Fitting a Minibinder to a Hemerythrin-Like Protein

A helical surface that mixes hydrocarbon with charged and polar groups poses a chemical problem: a binder must cover the greasy parts without stranding the polar ones away from water. Our target, a bacterial hemerythrin-like domain-containing protein, presents such a surface. Every structure and binding effect here is a prediction, obtained by evaluating modelled interfaces, with nothing measured.

Target sequence: MLFVWDDSYRTGVEEIDHDHKGLVNLINDLYEAMQDGSGGALLLPIFSALKHYTEDHFAKEERYMIECEAPDQSKHFQEHKRMAETLADLESRHRHGEAAISLQTLTFLRDWLKNHICVVDQAMAAKIKNQTERQDA

Starting binder: SEEEEVRRMAEELFREVIEELRRNGGNGKEEIVARALKRAERRTRSRAVRRMLALYARFLLMILQ

Predicted complex (target, then binder):
């Protein structure tokens, strides 16, 4: 098991915590599939999807953070850049036949998910709590 | 090989999803991915290939949010 759920990952918003457990399970399922020796077939498809994701999703998320005047914007944008650079490096090393890229790619996804849980979904949890407060008022 | 089939079909699934999302203004990702996965699964009889494609579809839903 590559990623162990920990109760400290809970945001306190049940919908978000449920989705985060699903993401942890997904990472572990990918890890097990790659251990079977056939999971390497998904690496290039994974790189393709992640490249598209970083070009599109990070731009949208950054725009949202600017519009909401979220704290630590500069630190967050730098982390997006680092993640995109790491992905490009992993893709290049895979194309050049470097061994153990499957494990390194899953470790990157695990670390990315942990960052997503701690940063992006804290912002979403606050937004959901604000929506609940408005309905209660 | 099944590995080659998974790689090829996963790339086709991704392309199909992205193109359909663009035409639909980025909406309906769950339905779009589900339809693309069903089409891909009908193109193979291998349970191993289908399992890999289903896993990849779950991955796509994670990152297309």
């Amino acid at each position: 098991m590559l990623f162990v759920w920990d109760d400290s990952y809970r945001t306190g918003v049940e919908e978000i915590d449920h989705d985060h457990k699903g993401l942890v399970n997904l990472i572990n399922d990918l890890y097990e599939a790659m251990q079977d020796g056939s999971g390497g077939a998904l690496l290039l498809p994974i790189f393709s999807a992640l490249k598209h994701y970083t070009e599109d999703h990070f731009a949208k998320e950054e725009r949202y953070m600017i519009e909401c005047e979220a704290p630590d914007q500069s630190k967050h944008f730098q982390e997006h850049k680092r993640m995109a650079e790491t992905l490009a490096d992993l893709e290049s090393r895979h194309r050049h036949g470097e061994a153990a890229i499957s494990l390194q790619t899953l470790t990157f996804l695990r670390d990315w998910l942990k960052n997503h849980i701690c940063v992006v979904d804290q912002a979403m949890a606050a937004k959901i709590k604000n929506q609940t407060e408005r309905q209660d008022a | 090989s099944e590995e080659e089939e998974v790689r090829r079909m996963a790339e086709e699934l991704f392309r199909e999803v992205i193109e359909e999302l663009r035409r639909n203004g980025g909406n309906g990702k769950e339905e779009i991915v589900a339809r693309a996965l069903k089409r891909a699964e009908r193109r193979t009889r291998s349970r191993a290939v289908r399992r890999m494609l289903a896993l990849y579809a779950r991955f796509l839903l994670m990152i297309l949010q």

The binder has 65 residues and meets the target with its first and third helices. Each design adds mutations to the parent, meaning the best binder so far, and is compared with it.

Problem: What happens when helix 1 takes R7E, E11M and F14L together?

Solution: The design outperforms the start in silico and becomes the parent. Glu11 met only target Pro45, whereas Met11 spans Leu44, Pro45 and Ser48, plausibly a better match of hydrocarbon to hydrocarbon. Glu7 keeps target Leu44 but leaves Pro45, and Leu14 keeps Ser48 and Ala49 but leaves His52. No single mutation can claim the credit.

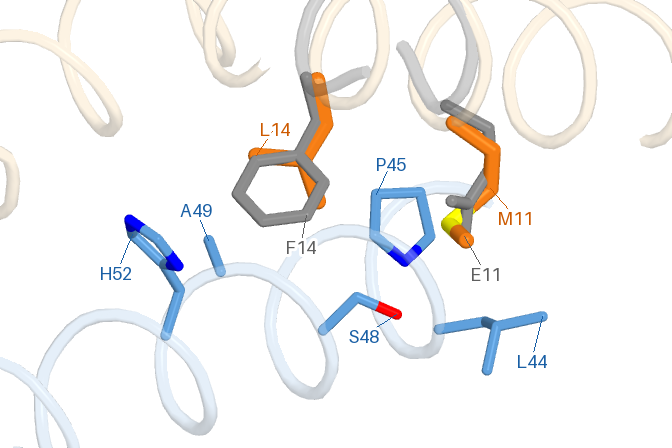
F14L and E11M near target Leu44, Pro45, Ser48, Ala49 and His52, with old side chains gray, new ones orange and target residues blue. These views use one predicted model apiece and draw its polar contacts as dashes; the text goes by what most predictions agree on, which may be fewer bonds.

Problem: How does F59V in helix 3 fare alongside Q65D at the terminus?

Solution: Predicted stability is essentially unchanged, and the parent stays. Phe59 lay against target Leu26, Ile46, Ala49 and Leu50, while Val59 only grazes Asp29. Asp65 brushes target His18 instead of Lys60. Binder Leu55 picks up target Leu42, which may offset the lost packing.

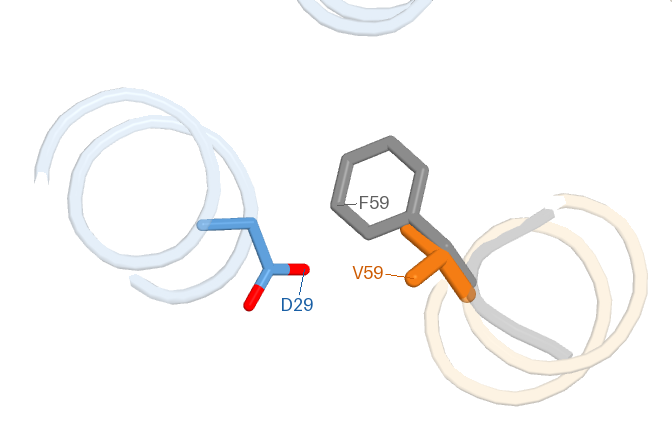
F59V near target Asp29, with the old binder overlaid on the new pose.

Problem: Does it matter if I63L moves a branch point in helix 3?

Solution: The design underperforms in silico. Ile63 contacted target Ala49 and Tyr53, and Leu63 adds Leu50 and Trp112. The wider reach does not explain the setback.

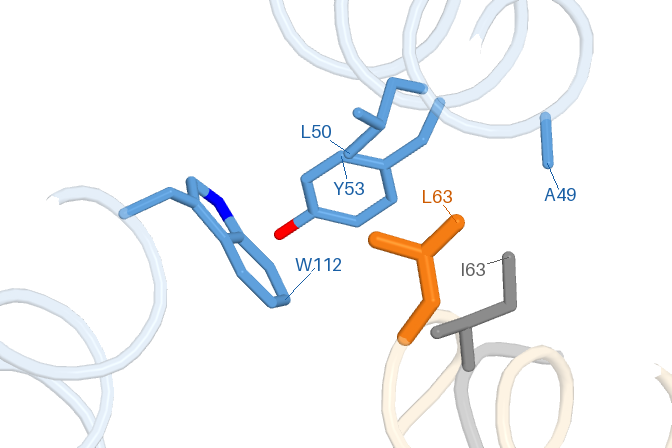
I63L among target Ala49, Leu50, Tyr53 and Trp112.

Problem: What follows when M62E puts a charge in helix 3?

Solution: This mutation is predicted to stabilize the complex and is carried forward. Met62 rested on target Asp19, Gly22 and Leu23; Glu62 has no lasting contact, while binder Phe59 gains target Asp29. Perhaps a glutamate facing water lets the helix settle differently.

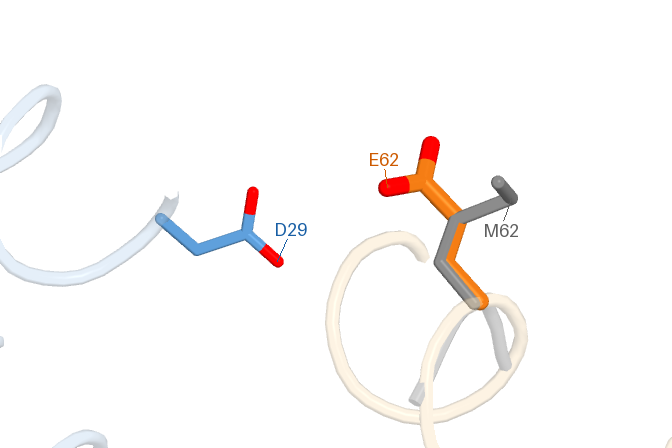
M62E and target Asp29, with the old binder overlaid on the new pose.

Problem: What do V6M and E7L do to helix 1?

Solution: Together they are predicted to destabilize the complex severely. In the parent, Val6 covers target Ala41 and Leu42, and Glu7 lies along Leu44 and Pro45. The variant has no reliable placement, so its contacts cannot be read.

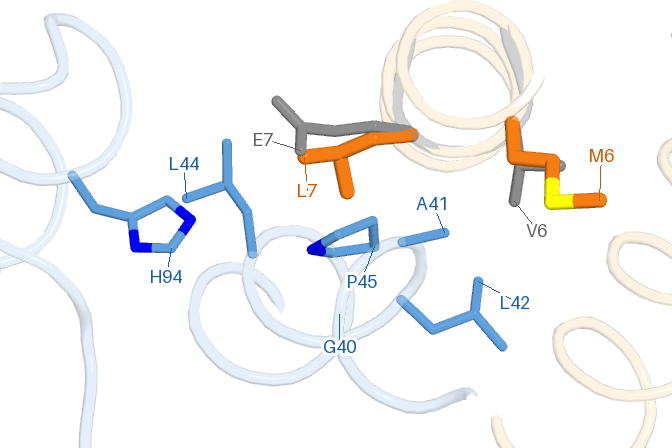
E7L and V6M, overlaid on the parent's pose, near target Ala41, Leu42, Leu44 and Pro45.

Problem: And E7L by itself?

Solution: It also underperforms badly in silico, again without a trustworthy pose. Leucine might seem a natural partner for target Leu44 and Pro45, but glutamate may supply both a hydrocarbon stem for packing and a charged tip for water.

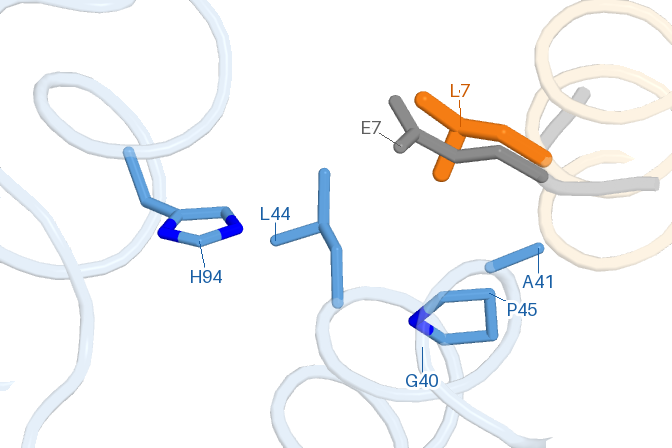
E7L near target Gly40, Ala41, Leu44, Pro45 and His94.

Problem: How does the binder take M11V in helix 1 with M52D and I63N in helix 3?

Solution: A large destabilization is predicted. Val11 retains target Pro45 but loses Leu44 and Ser48, and Asp52 hardly reaches target Leu42, which Met52 covered. Asn63 keeps target Leu26 and adds a hydrogen bond to Asp29. Lost nonpolar packing probably outweighs that bond, though the mutations cannot be separated.

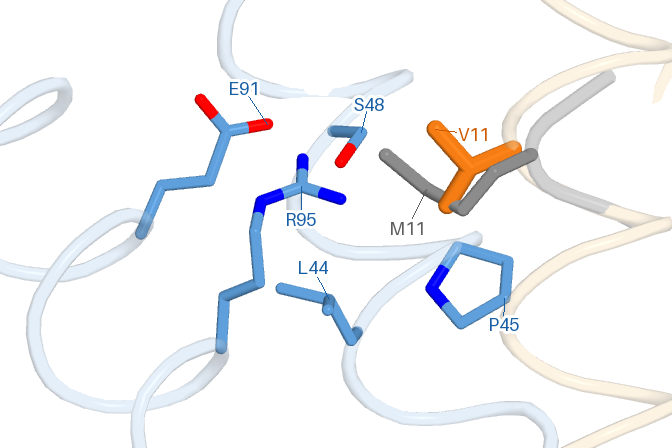
M11V near target Leu44, Pro45, Ser48, Glu91 and Arg95.

Problem: What is the effect of removing a hydroxyl from helix 3 with Y56F?

Solution: The design runs level with the parent in silico and is not kept. Phe56 still covers target Leu42, Pro45 and Ile46, but loses tyrosine's hydrogen bond to the Pro45 backbone. Binder Glu7 also lets go of target Pro45, and Phe59 of Ala49. The hydroxyl appears dispensable.

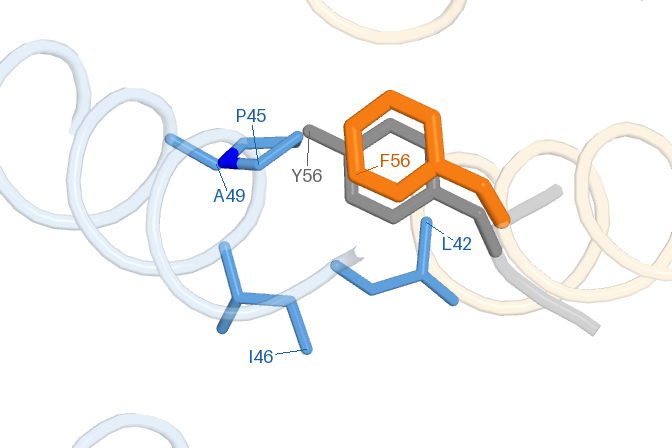
Y56F beside target Leu42, Pro45, Ile46 and Ala49.

Problem: Where does I18N, an amide in helix 1, leave us?

Solution: It is predicted to destabilize the complex. Ile18 leans on target His52, which Asn18 scarcely reaches, although binder Leu14 now meets that ring. The histidine seems better served by a hydrocarbon at position 18.

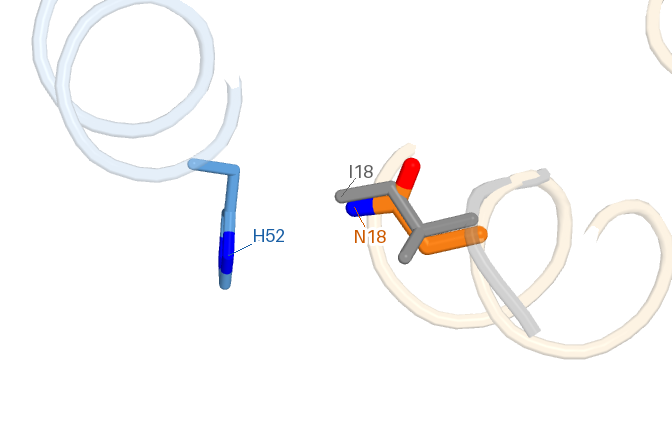
I18N beside target His52.

Problem: What comes of combining E7A and M11L in helix 1 with F59H in helix 3?

Solution: In silico the combination underperforms by a wide margin, and no dependable pose emerges. It alters the parent's Glu7 and Met11, both on target Leu44 and Pro45, as well as Phe59, on target Leu26, Asp29, Ile46 and Ala49. Any of these mutations could be responsible.

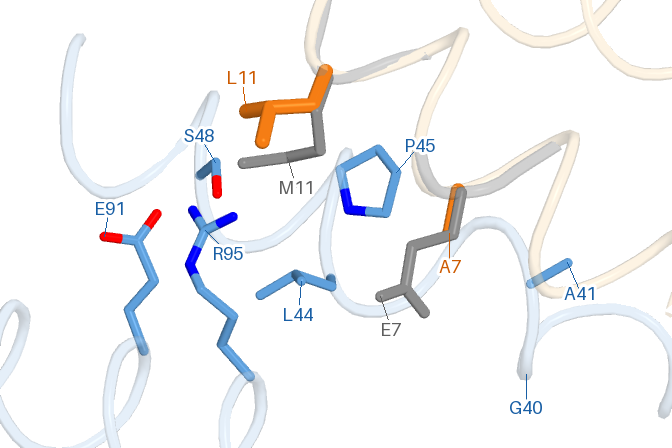
M11L and E7A, overlaid on the parent's pose, near target Leu44, Pro45 and Ser48.

Problem: What does one extra carbon in helix 1, through V6I, do?

Solution: The predicted effect is destabilizing. Ile6 touches target Ala41 and Leu42 just as Val6 does, so the contacts give no explanation; space may simply be tight.

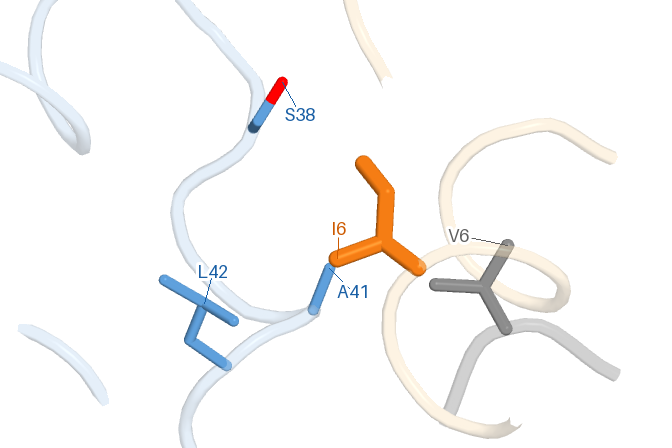
V6I near target Ser38, Ala41 and Leu42.

Problem: E7D keeps the charge and shortens the side chain. What results?

Solution: The complex is predicted to be strongly destabilized, and the binder's position becomes uncertain. Charge alone evidently does not replace Glu7. Aspartate may be too short to lie along target Leu44 and Pro45, and it generally favors helices less.

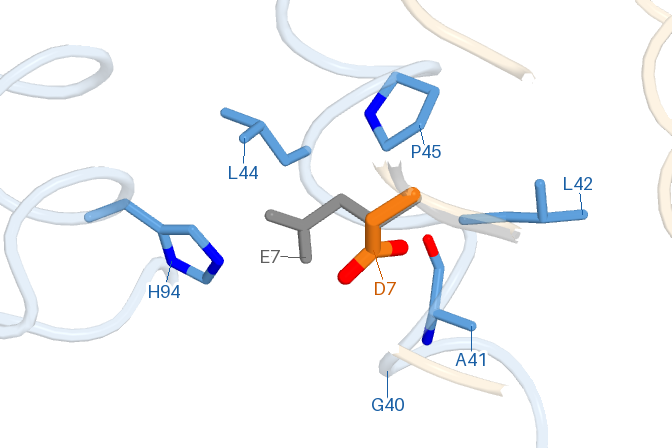
E7D, overlaid on the parent's pose, near target Ala41, Leu44, Pro45 and His94.

Problem: How does helix 1 respond when L14A leaves just a methyl group?

Solution: This design heavily underperforms the parent in silico. Leu14 sits against target Ser48, whereas Ala14 holds no consistent contact. The position seems to need enough bulk to bridge the gap.

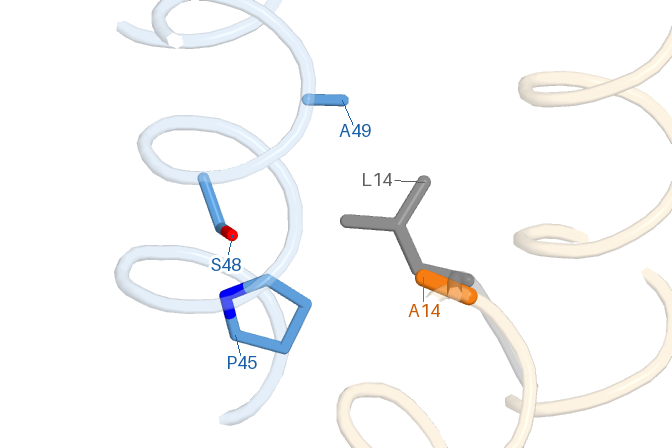
L14A near target Pro45, Ser48 and Ala49.

Problem: What about V6R in helix 1 with L60F in helix 3?

Solution: The pair is predicted to destabilize the complex greatly, leaving no credible pose. In the parent, Val6 covers target Ala41 and Leu42, and Leu60 skims Ala49. A long, charged arginine plausibly suits that nonpolar spot poorly, but Phe60 may share the blame.

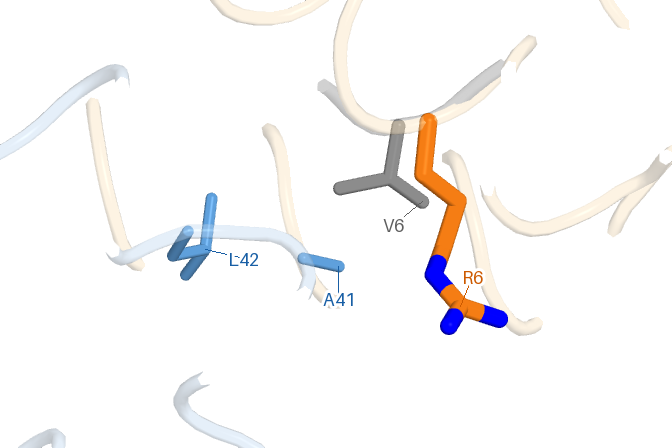
V6R, overlaid on the parent's pose, beside target Ala41 and Leu42.

Problem: How does Y56L, aliphatic in place of aromatic, compare?

Solution: It underperforms in silico. Leu56 keeps target Pro45 but loses Leu42, Ile46 and the hydrogen bond. Binder Leu55 gains target Leu42, yet Val6, Glu7 and Phe59 lose target Leu42, Pro45 and Leu26, respectively. Since phenylalanine is tolerated, the broad ring is probably what counts.

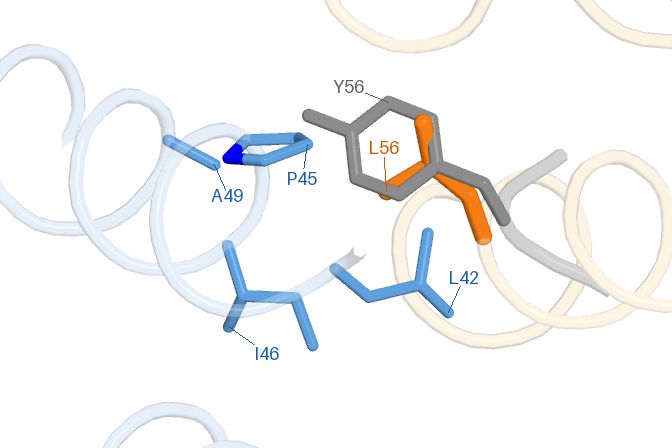
Y56L beside target Leu42, Pro45, Ile46 and Ala49.

Problem: What does A10K bring to helix 1?

Solution: A steep destabilization is predicted, with no well-defined placement. Ala10 sits directly on target Pro45, where a lysine would likely crowd the helices and partly bury its charge.

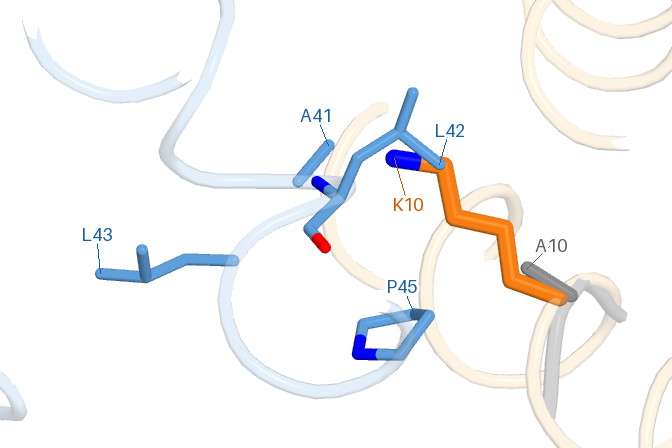
A10K, overlaid on the parent's pose, near target Ala41, Leu42, Leu43 and Pro45.

Problem: What happens with A48R and F59L, both in helix 3?

Solution: The design outperforms the parent in silico and replaces it. Leu59 keeps target Asp29 and Ile46 while giving up Leu26 and Ala49. Binder position 48 has no regular target contact as either alanine or arginine. The contacts do not account for the gain, and neither mutation is tested alone.

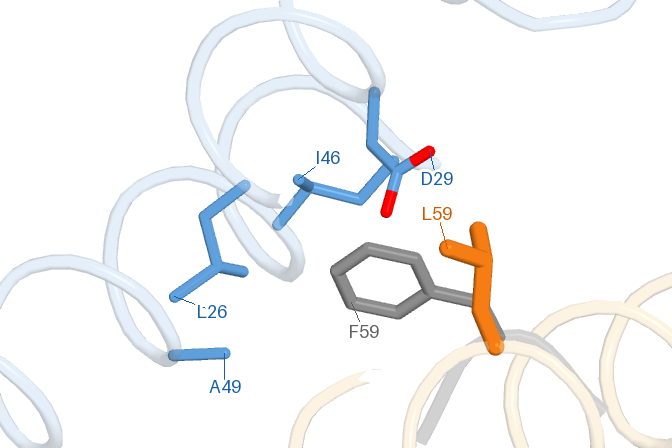
F59L among target Leu26, Asp29, Ile46 and Ala49.

Problem: How does V6P play out in helix 1?

Solution: Proline is predicted to destabilize the complex sharply. It keeps target Ala41 but loses valine's contact with Leu42, and lacking a backbone NH, it may also distort the helix.

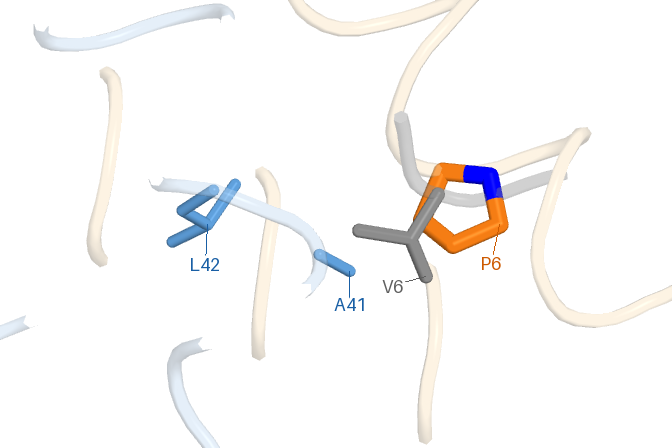
V6P beside target Ala41 and Leu42.

Problem: What does L64F do at the end of helix 3?

Solution: The mutation is predicted to stabilize the complex and is kept. Leu64 had no persistent contact, but Phe64 reaches target Tyr53, suggesting a useful meeting of aromatic rings.

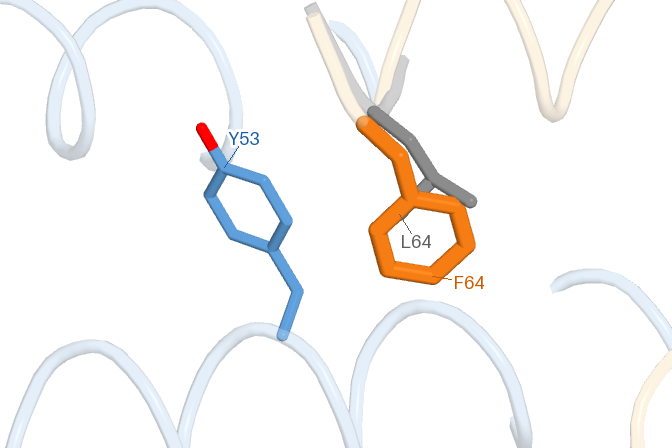
L64F beside target Tyr53.

This last design is the best overall and far outperforms the start in silico, with a confidently modelled interface. It carries R7E, E11M, F14L, A48R, F59L, M62E and L64F.

Final binder: SEEEEVERMAMELLREVIEELRRNGGNGKEEIVARALKRAERRTRSRRVRRMLALYARLLLEIFQ

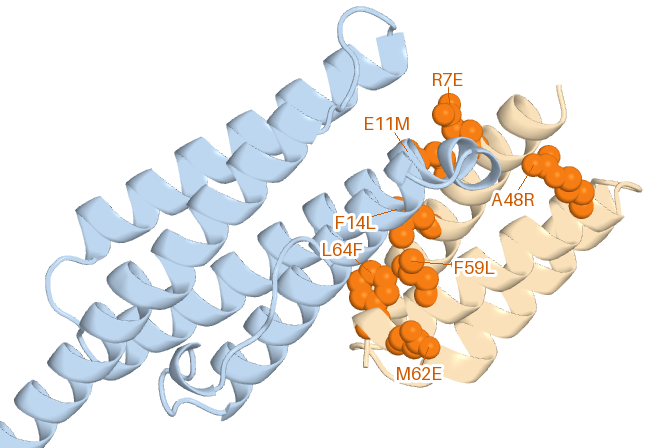
The final complex, with the target pale blue, the binder pale orange and side chains that differ from the start as orange spheres.

What does this target want? The predictions favor a close fit around target Ala41, Leu42, Leu44 and Pro45. Helix 1 supplies it with compact valine at 6, small alanine at 10, long, polar-tipped glutamate at 7 and, on evidence from combined mutations, methionine at 11. Substantial hydrophobic side chains at binder positions 14 and 18 cover target Ser48, Ala49 and His52.

In helix 3, the predictions favor an aromatic ring at 56 over target Leu42, Pro45 and Ile46, with isoleucine at 63 and phenylalanine at 64 against target Tyr53. Position 59 accepts smaller hydrophobic residues in the combinations tried, and 62 does better as glutamate than as methionine. They argue against enlarging 6 or 10, proline at 6, leucine or aspartate at 7, shrinking 14, an amide at 18, and leucine at 56 or 63.